Changing an antibody Fv against a bacterial S4 domain protein

The target was a bacterial RNA-binding S4 domain-containing protein: MIRLGQFLKFANLAETGGMARELIAEGAVSVNGEKETRRGRQLHPGDVVTVRSGDQQVTETVDLSGEIDVPW

The starting Fv, numbered sequentially along its heavy (H:) and light (L:) chains, was: VH: EVQLVQSGAEVKKPGSSVKVSCKASGGFNSSIIISWVRQAPGQGLEWMGAIIPVYGRTNYAQKFQGRVTITADESTSTAYMELSSLRSEDTAVYYCARKLVFSINLEYWGQGTLVTVSS VL: NFMLTQPHSVSESPGKTVTISCTRSSGSIGDNDVQWYQQRPGSAPTTVIYENDERPSGVPDRFSGSIDSSSNSASLTISGLKTEDEADYYCQSYDDSIKSLIFGGGTKLTVL

Predicted structure:
Amino acid sequence: MIRLGQFLKFANLAETGGMARELIAEGAVSVNGEKETRRGRQLHPGDVVTVRSGDQQVTETVDLSGEIDVPW
Amino acid sequence: EVQLVQSGAEVKKPGSSVKVSCKASGGFNSSIIISWVRQAPGQGLEWMGAIIPVYGRTNYAQKFQGRVTITADESTSTAYMELSSLRSEDTAVYYCARKLVFSINLEYWGQGTLVTVSS
Amino acid sequence: NFMLTQPHSVSESPGKTVTISCTRSSGSIGDNDVQWYQQRPGSAPTTVIYENDERPSGVPDRFSGSIDSSSNSASLTISGLKTEDEADYYCQSYDDSIKSLIFGGGTKLTVL
């Protein structure tokens, strides 16, 4: 099970776990196009996570096969 | 309910290899990492490496790079750790442990496998 | 890469409170979550605290965890000590630079 807050940190969408928590609580994060405010939201491979800041946004897909760094 | 059941204790000679198995009763999915941690008698815990079984992705602690090989067989829900060129310092209890891919919490542990290296 | 340093042993009487420290040698303790494991003699470790201060189901609320950025450390606090709490305790985190789980050296808790 992949928790949203953990993913944000390790996919470099947030620099720290604290930052990830803040982004989620502020409503800056969407999963598969829907706003998510639970840092414990479960993610699956293929899910698409978007973080918004003003007019900018960064999108990352959960892909464990080779590209995303994981905390071993 | 997740249970990790490891193979039995082994006695090995210096220079040989050992392969310890770890069967996960709940099976493997793409969110699971199996880690291997050892503990020499009277000593602390030492992380050796890990595998994402579904993808076959591995990572090894630098100390064991070149001597450890971690594999998994998804069809039998079993991970393996093989340590080669054994020395007396490798005498330890070897644990497998399960964590979720983006967690660093080793949530479930196997019972441990004592490997004794003696001449 | 960093080390996590724990006292070798601590002791305290039943009913009292003990705190076990875990100091990170370089980088920030806040960079990655800290876990605490309890290991009784002859048994595998079990998690008593994860994500700095979360308790797994079944762990009594007299176990608590915290981090302190000023001392660059994590702490496990056990209140209302019971003789069953006598065990070895390990802190653990993750070193991003070497992509490895890092354990503290362990602390033997004796309940007198």
């Amino acid at each position: 099970m992949i928790r949203l807050g953990q993913f944000l940190k390790f996919a470099n969408l947030a620099e720290t776990g604290g930052m990830a928590r803040e982004l989620i609580a502020e409503g800056a994060v969407s999963v598969n196009g829907e706003k998510e405010t639970r840092r414990g939201r479960q993610l699956h491979p293929g899910d698409v996570v978007t973080v918004r800041s003003g007019d900018q946004q960064v999108t990352e897909t959960v892909d464990l096969s080779g590209e995303i760094d994981v905390p071993w | 309910e997740v249970q990790l059941v490891q193979s039995g204790a082994e006695v090995k000679k210096p220079g040989s290899s050992v392969k310890v198995s770890c069967k996960a009763s709940g099976g493997f999915n793409s969110s699971i990492i199996i880690s291997w941690v050892r503990q020499a008698p009277g000593q602390g815990l030492e992380w050796m490496g890990a595998i994402i079984p579904v993808y076959g992705r591995t990572n090894y602690a630098q100390k064991f790079q070149g001597r450890v090989t971690i594999t998994a067989d998804e069809s039998t829900s079993t991970a393996y750790m093989e340590l080669s060129s054994l020395r007396s310092e490798d005498t330890a209890v070897y644990y497998c442990a399960r964590k979720l891919v983006f967690s660093i919490n080793l949530e479930y542990w196997g019972q441990g496998t004592l490997v004794t290296v003696s001449s | 890469n960093f080390m996590l340093t724990q006292p070798h042993s601590v002791s305290e009487s039943p009913g009292k409170t003990v705190t076990i420290s875990c100091t990170r040698s370089s980088g920030s303790i806040g960079d990655n979550d800290v876990q605490w494991y309890q290991q009784r003699p002859g048994s595998a470790p079990t998690t008593v605290i994860y994500e700095n201060d979360e308790r797994p189901s079944g762990v009594p609320d007299r176990f608590s965890g915290s981090i302190d950025s000023s001392s660059n450390s994590a702490s496990l606090t056990i209140s209302g000590l019971k003789t069953e709490d006598e065990a070895d305790y390990y802190c653990q985190s993750y070193d991003d630079s070497i992509k490895s789980l890092i354990f503290g050296g362990g602390t033997k808790l004796t309940v007198l």

All structures and outcomes here were predicted by computation, and none was checked by experiment.

The first step changed I to F at position H:104 and N to L at position L:32, and was predicted to be neutral. Neither the starting design nor this more hydrophobic variant could be placed reliably on the target.

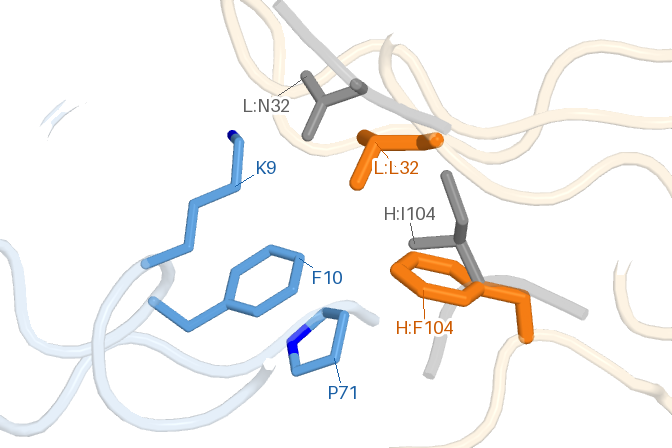
I to F at H:104 and N to L at L:32 near target K9, F10 and P71, with old side chains gray, new ones orange and target residues blue. In every panel, a dashed line is a polar contact in that particular model; the text follows the consensus of the predictions, so the two can differ.

Next came S to D at position H:31, V to I at H:54, I to L at H:104 and N to D at L:52. Predicted affinity hardly moved, and the binding geometry remained uncertain.

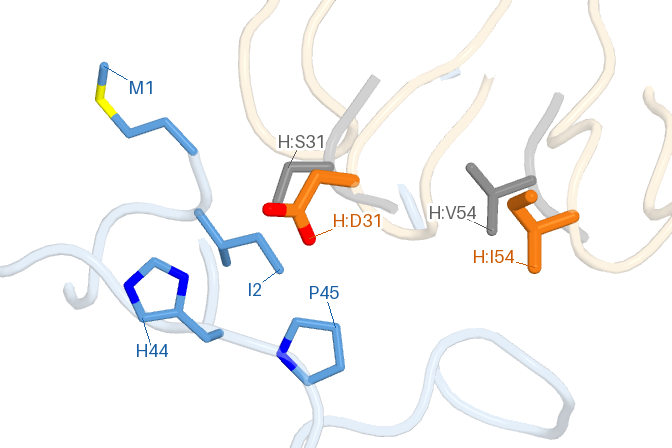
S to D at H:31 and V to I at H:54, with target M1, I2, H44 and P45.

Changing S to W at position H:30, R to W at H:57, S to F at H:103 and Y to L at L:94 gave a poorer predicted binder. There were no dependable contacts to explain why.

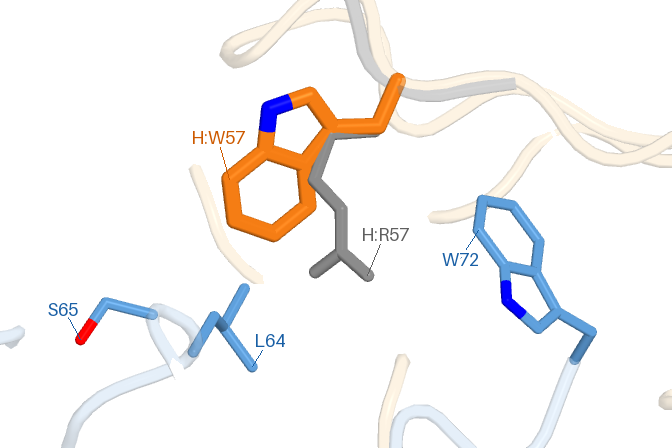
R to W at H:57, the old binder overlaid on the new pose, with target L64, S65 and W72.

S to L at position H:31 with Y to F at H:55 came out about level in the prediction. Placement was still unresolved, and the starting design remained the incumbent, the best so far.

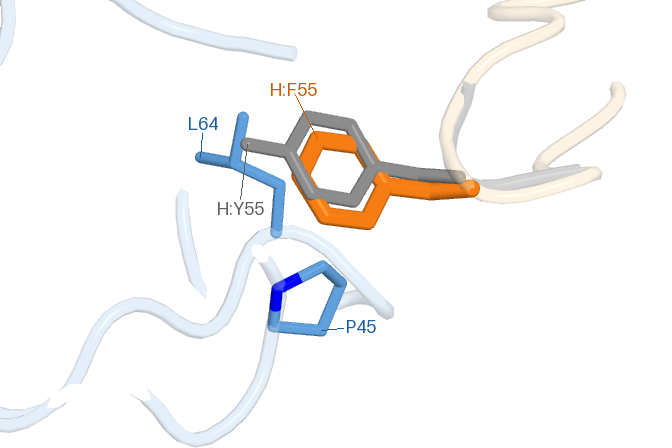
Y to F at H:55, the old binder overlaid on the new pose, with target P45 and L64.

With S to D at position H:31 and Y to R at H:55, predicted affinity increased greatly, making this the incumbent. A defined complex emerged, with H:D31 hydrogen-bonded to the backbone of target M1 and H:R55 to that of target G66. H:D31 had already appeared in a neutral combination, which suggested that the long, hydrogen-bond-donating arginine mattered, although neither change was tried alone.

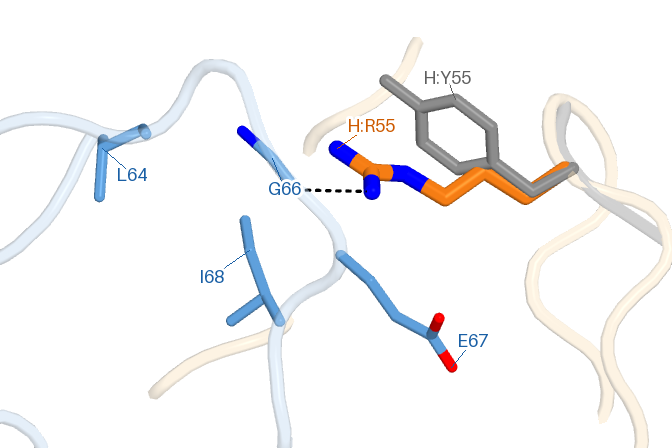
Y to R at H:55, the old binder overlaid on the new pose, with target L64, G66, E67 and I68.

The next step combined L to S at position H:100, I to L at H:104, E to Q at H:107 and N to D at L:52, and came out behind in the prediction. L:D52 turned packing against target R21 into a salt bridge, but L:D33 lost its own bridge to that arginine, so one acid may merely have displaced another. The hydrogen bonds from H:D31 and H:R55 also disappeared.

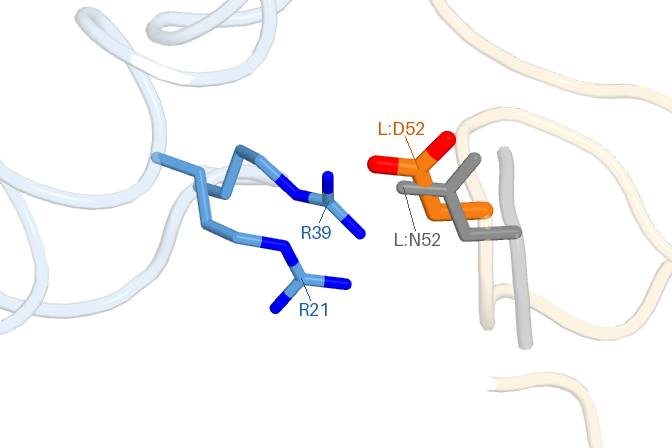
N to D at L:52, with target R21 and R39.

L to A at position L:101 was predicted to be deleterious. The leucine had rested against target W72, whereas alanine made no lasting contact. Its methyl group was probably too short to help cover the large indole ring.

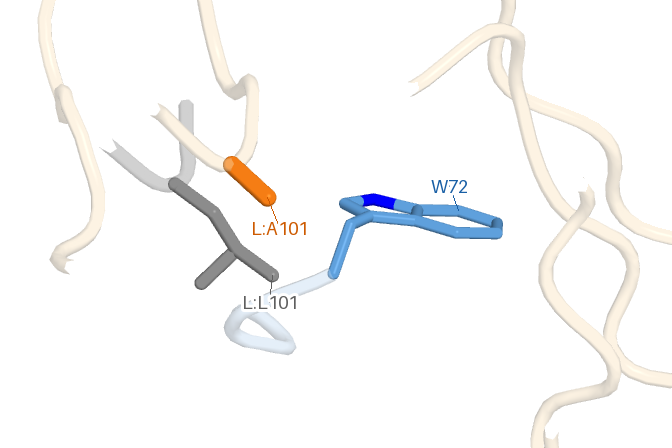
L to A at L:101, beside target W72.

After I to F at position H:33 and Y to V at L:94, predicted affinity decreased sharply. Both original residues had packed against target W72, and L:Y94 had also contacted target P71 and hydrogen-bonded to the W72 backbone. The variant had no reliable placement, perhaps because the tryptophan's pocket was crowded on one side and opened on another.

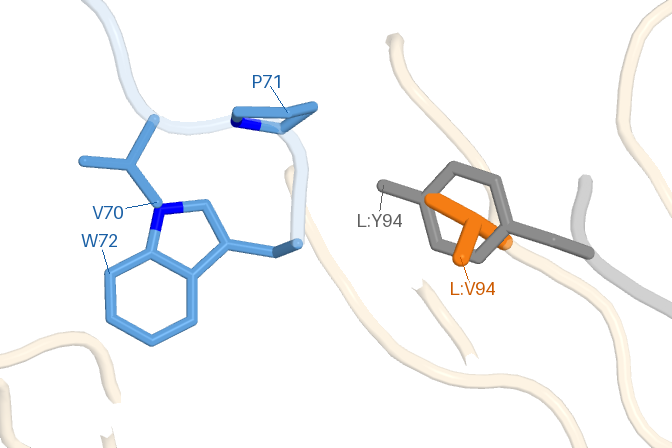
Y to V at L:94, with target V70, P71 and W72.

On its own, I to L at position H:104 made a poorer predicted binder. Both isomers packed against target P71, and L:E51 even gained a hydrogen bond to target Q6, so the contacts did not explain the decline.

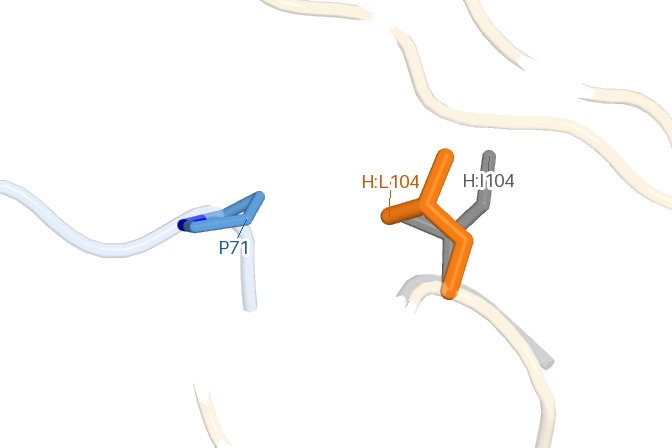
I to L at H:104, beside target P71.

N to H at position H:105 increased predicted affinity and was carried forward. Neither residue touched the target consistently, so the effect was probably indirect, through the shape of the third heavy-chain loop. H:L100, H:V101 and H:F102 gained packing against target M1, V70 and F7, respectively. This apparently outweighed the loss of hydrogen bonds from H:D31, H:R55 and H:R57 to the target backbone.

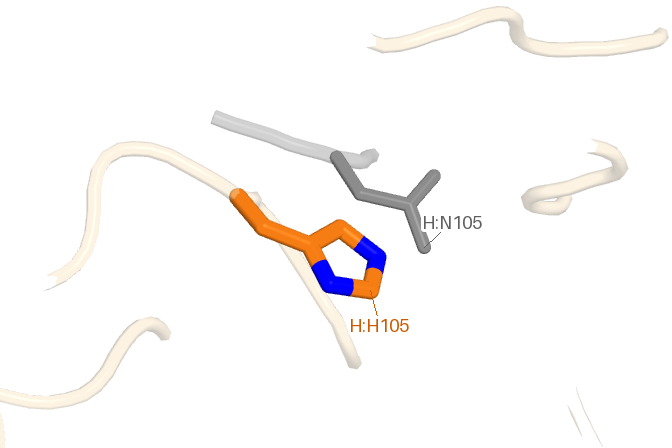
N to H at H:105, with no target residue near enough to show.

Then came N to T at position H:29, V to L at H:101, I to L at H:104 and G to D at L:30. The set came out ahead in the prediction and became the incumbent. The backbone at L:30, already hydrogen-bonded to target G18, now bonded to G17 too. H:L101 kept the contact with target V70 and H:L104 those with target F10 and P71, while H:29 stayed disengaged. No single change could be credited, and H:L104 alone had been unfavorable in an earlier background.

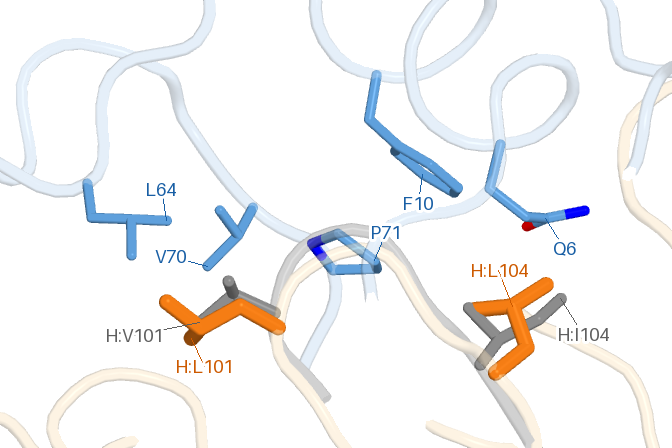
I to L at H:104 and V to L at H:101, with target F10, V70 and P71.

Changing I to H at position H:33, N to P at L:32, D to R at L:33 and N to G at L:52 was predicted to be strongly deleterious. No trustworthy complex remained. In the incumbent, H:I33 had contacted target W72, L:N32 had hydrogen-bonded to target K9, and L:D33 and L:N52 had engaged target R21. Reversing the charge opposite that arginine was one plausible cause, and proline may also have distorted its loop.

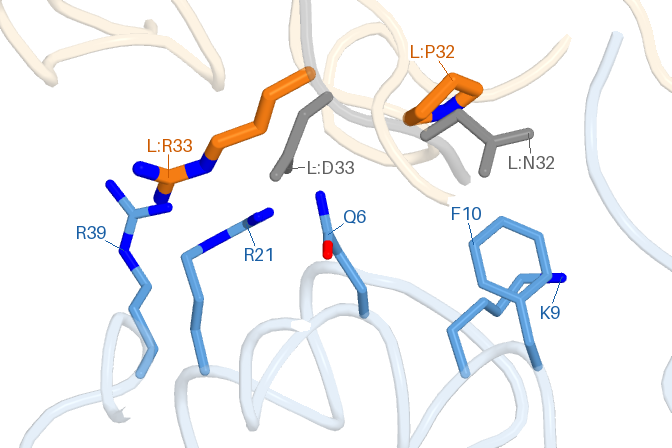
D to R at L:33 and N to P at L:32, with target Q6, K9 and R21.

T to L at position H:58, S to D at H:103, Y to F at L:50 and N to D at L:52 yielded a much poorer predicted binder. L:D52 added a salt bridge to target R21, but packing between L:50 and target R3 faded, and H:58 and H:103 still only grazed the target. H:L100 and H:F102 lost target M1 and F7, respectively, which may have cost more than the new charge pair returned.

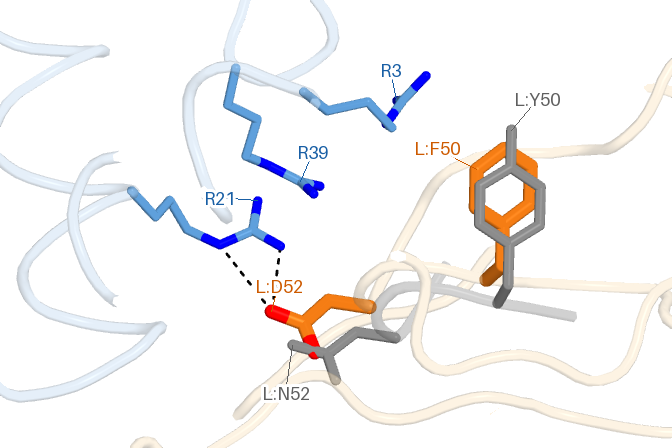
N to D at L:52 and Y to F at L:50, with target R3, R21 and R39.

L to W at position H:104 decreased predicted affinity steeply. Tryptophan kept the contacts with target F10 and P71 and reached Q6 as well. However, neighboring residues lost their packing against target M1 and F7, and H:R55 lost its hydrogen bond to the backbone of target L64. The bulky ring seemed to gain its own contact by unseating the loop.

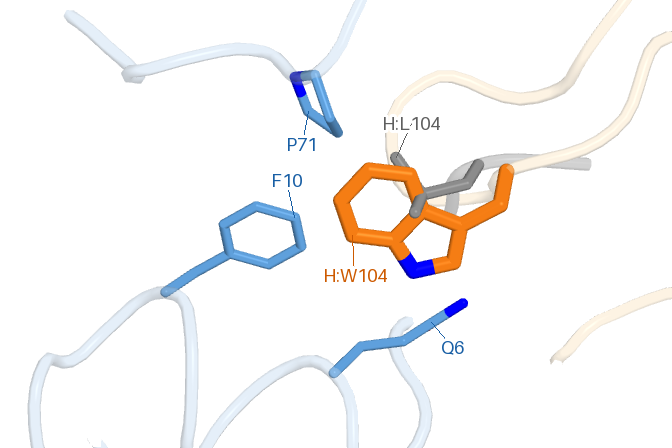
L to W at H:104, with target Q6, F10 and P71.

A step with S to G at position H:103, L to Y at H:104, D to E at L:30 and Y to V at L:94 fell far behind in the prediction. H:Y104 exchanged target F10 and P71 for R3 and Q6, and L:E30 lost the backbone bonds to target G17 and G18. L:V94 kept none of the tyrosine's contacts with target F10, P71 and W72. Losing so much nonpolar packing probably contributed.

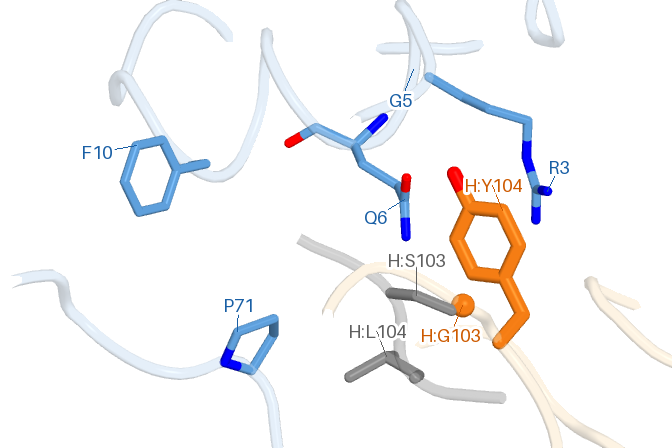
L to Y at H:104 and S to G at H:103, with target R3, Q6, F10 and P71.

Together, R to W at position H:55, F to L at H:102, D to G at L:30 and L to I at L:101 greatly decreased predicted affinity. H:F102 had spanned target I2, F7, F10, I68 and V70, whereas the smaller leucine reached only F7 and I68. Hydrogen bonds to target L64 and G17 also went, although L:I101 still met target W72. An underfilled hydrophobic patch was likely part of the cost.

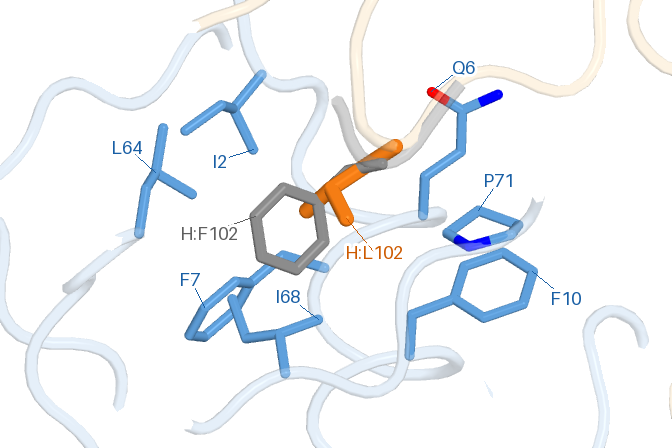
F to L at H:102, with target I2, F7, F10 and I68.

R to T at position H:55 with F to Y at H:102 was predicted to be deleterious. Tyrosine preserved the phenylalanine's contacts, but the short threonine lost the bond to target L64 and only brushed S65. Either that loss or a hydroxyl in nonpolar surroundings could have been responsible.

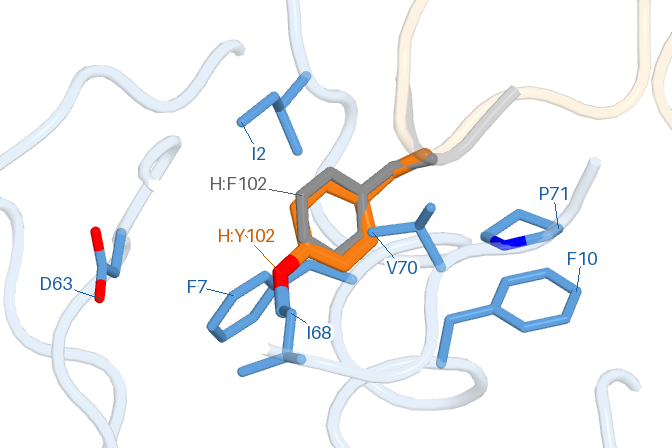
F to Y at H:102, with target I2, F7, F10, I68 and V70.

Pairing L to H at position H:100 with L to F at H:104 produced a far poorer predicted binder. H:H100 let go of target M1, H:F104 kept target P71 but lost F10, and H:F102 lost target F7 and V70. As with tryptophan and tyrosine, a ring at H:104 may have disturbed the neighboring packing.

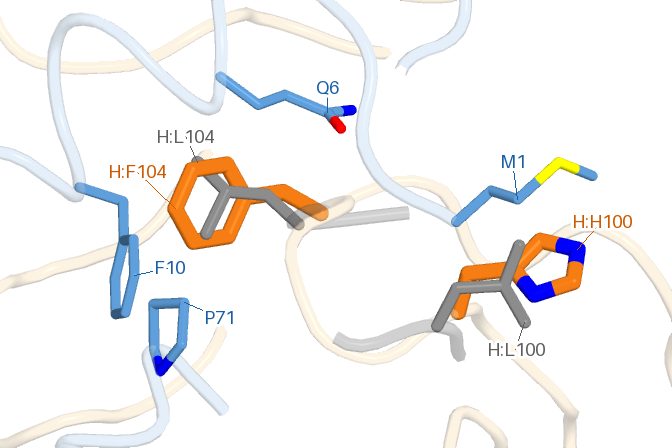
L to F at H:104 and L to H at H:100, with target M1, Q6, F10 and P71.

The best design overall, a far better predicted binder than the start, carried H:T29, H:D31, H:R55, H:L101, H:L104, H:H105 and L:D30: VH: EVQLVQSGAEVKKPGSSVKVSCKASGGFTSDIIISWVRQAPGQGLEWMGAIIPVRGRTNYAQKFQGRVTITADESTSTAYMELSSLRSEDTAVYYCARKLLFSLHLEYWGQGTLVTVSS VL: NFMLTQPHSVSESPGKTVTISCTRSSGSIDDNDVQWYQQRPGSAPTTVIYENDERPSGVPDRFSGSIDSSSNSASLTISGLKTEDEADYYCQSYDDSIKSLIFGGGTKLTVL

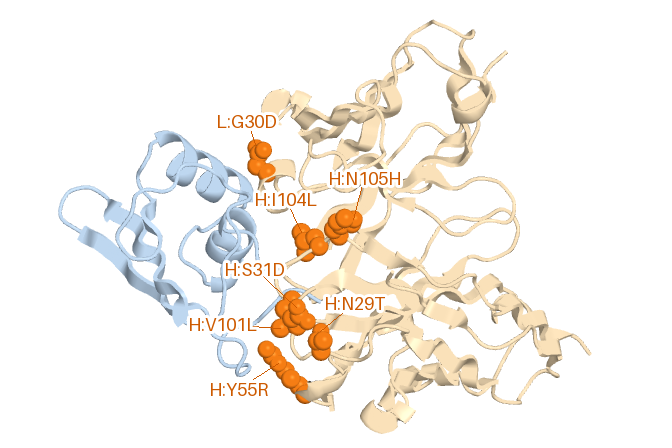
The whole final complex, with the target pale blue, the binder pale orange and side chains that differ from the start as orange spheres.

The predictions favored a closely fitted hydrophobic center: phenylalanine at H:102 against target I2, F7, F10, I68 and V70, flanked by leucines at H:100, H:101 and H:104, with histidine at H:105 apparently helping indirectly. Target W72 was best enclosed by a pocket that included aliphatic H:I33 and L:L101 and aromatic L:Y94.

Around that center, they favored polar partners: H:R55 and the main chain at L:30 bonding to target backbone, L:D33 facing target R21, and L:E51, L:D53 and L:E54 facing the basic patch of target R3 and R39, though these last three acids were never varied. They disfavored aromatic rings at H:104 and trimming the side chains around target W72. On evidence from combined changes only, they also argued against replacing H:F102, putting a positive charge at L:33 or adding another acid at L:52.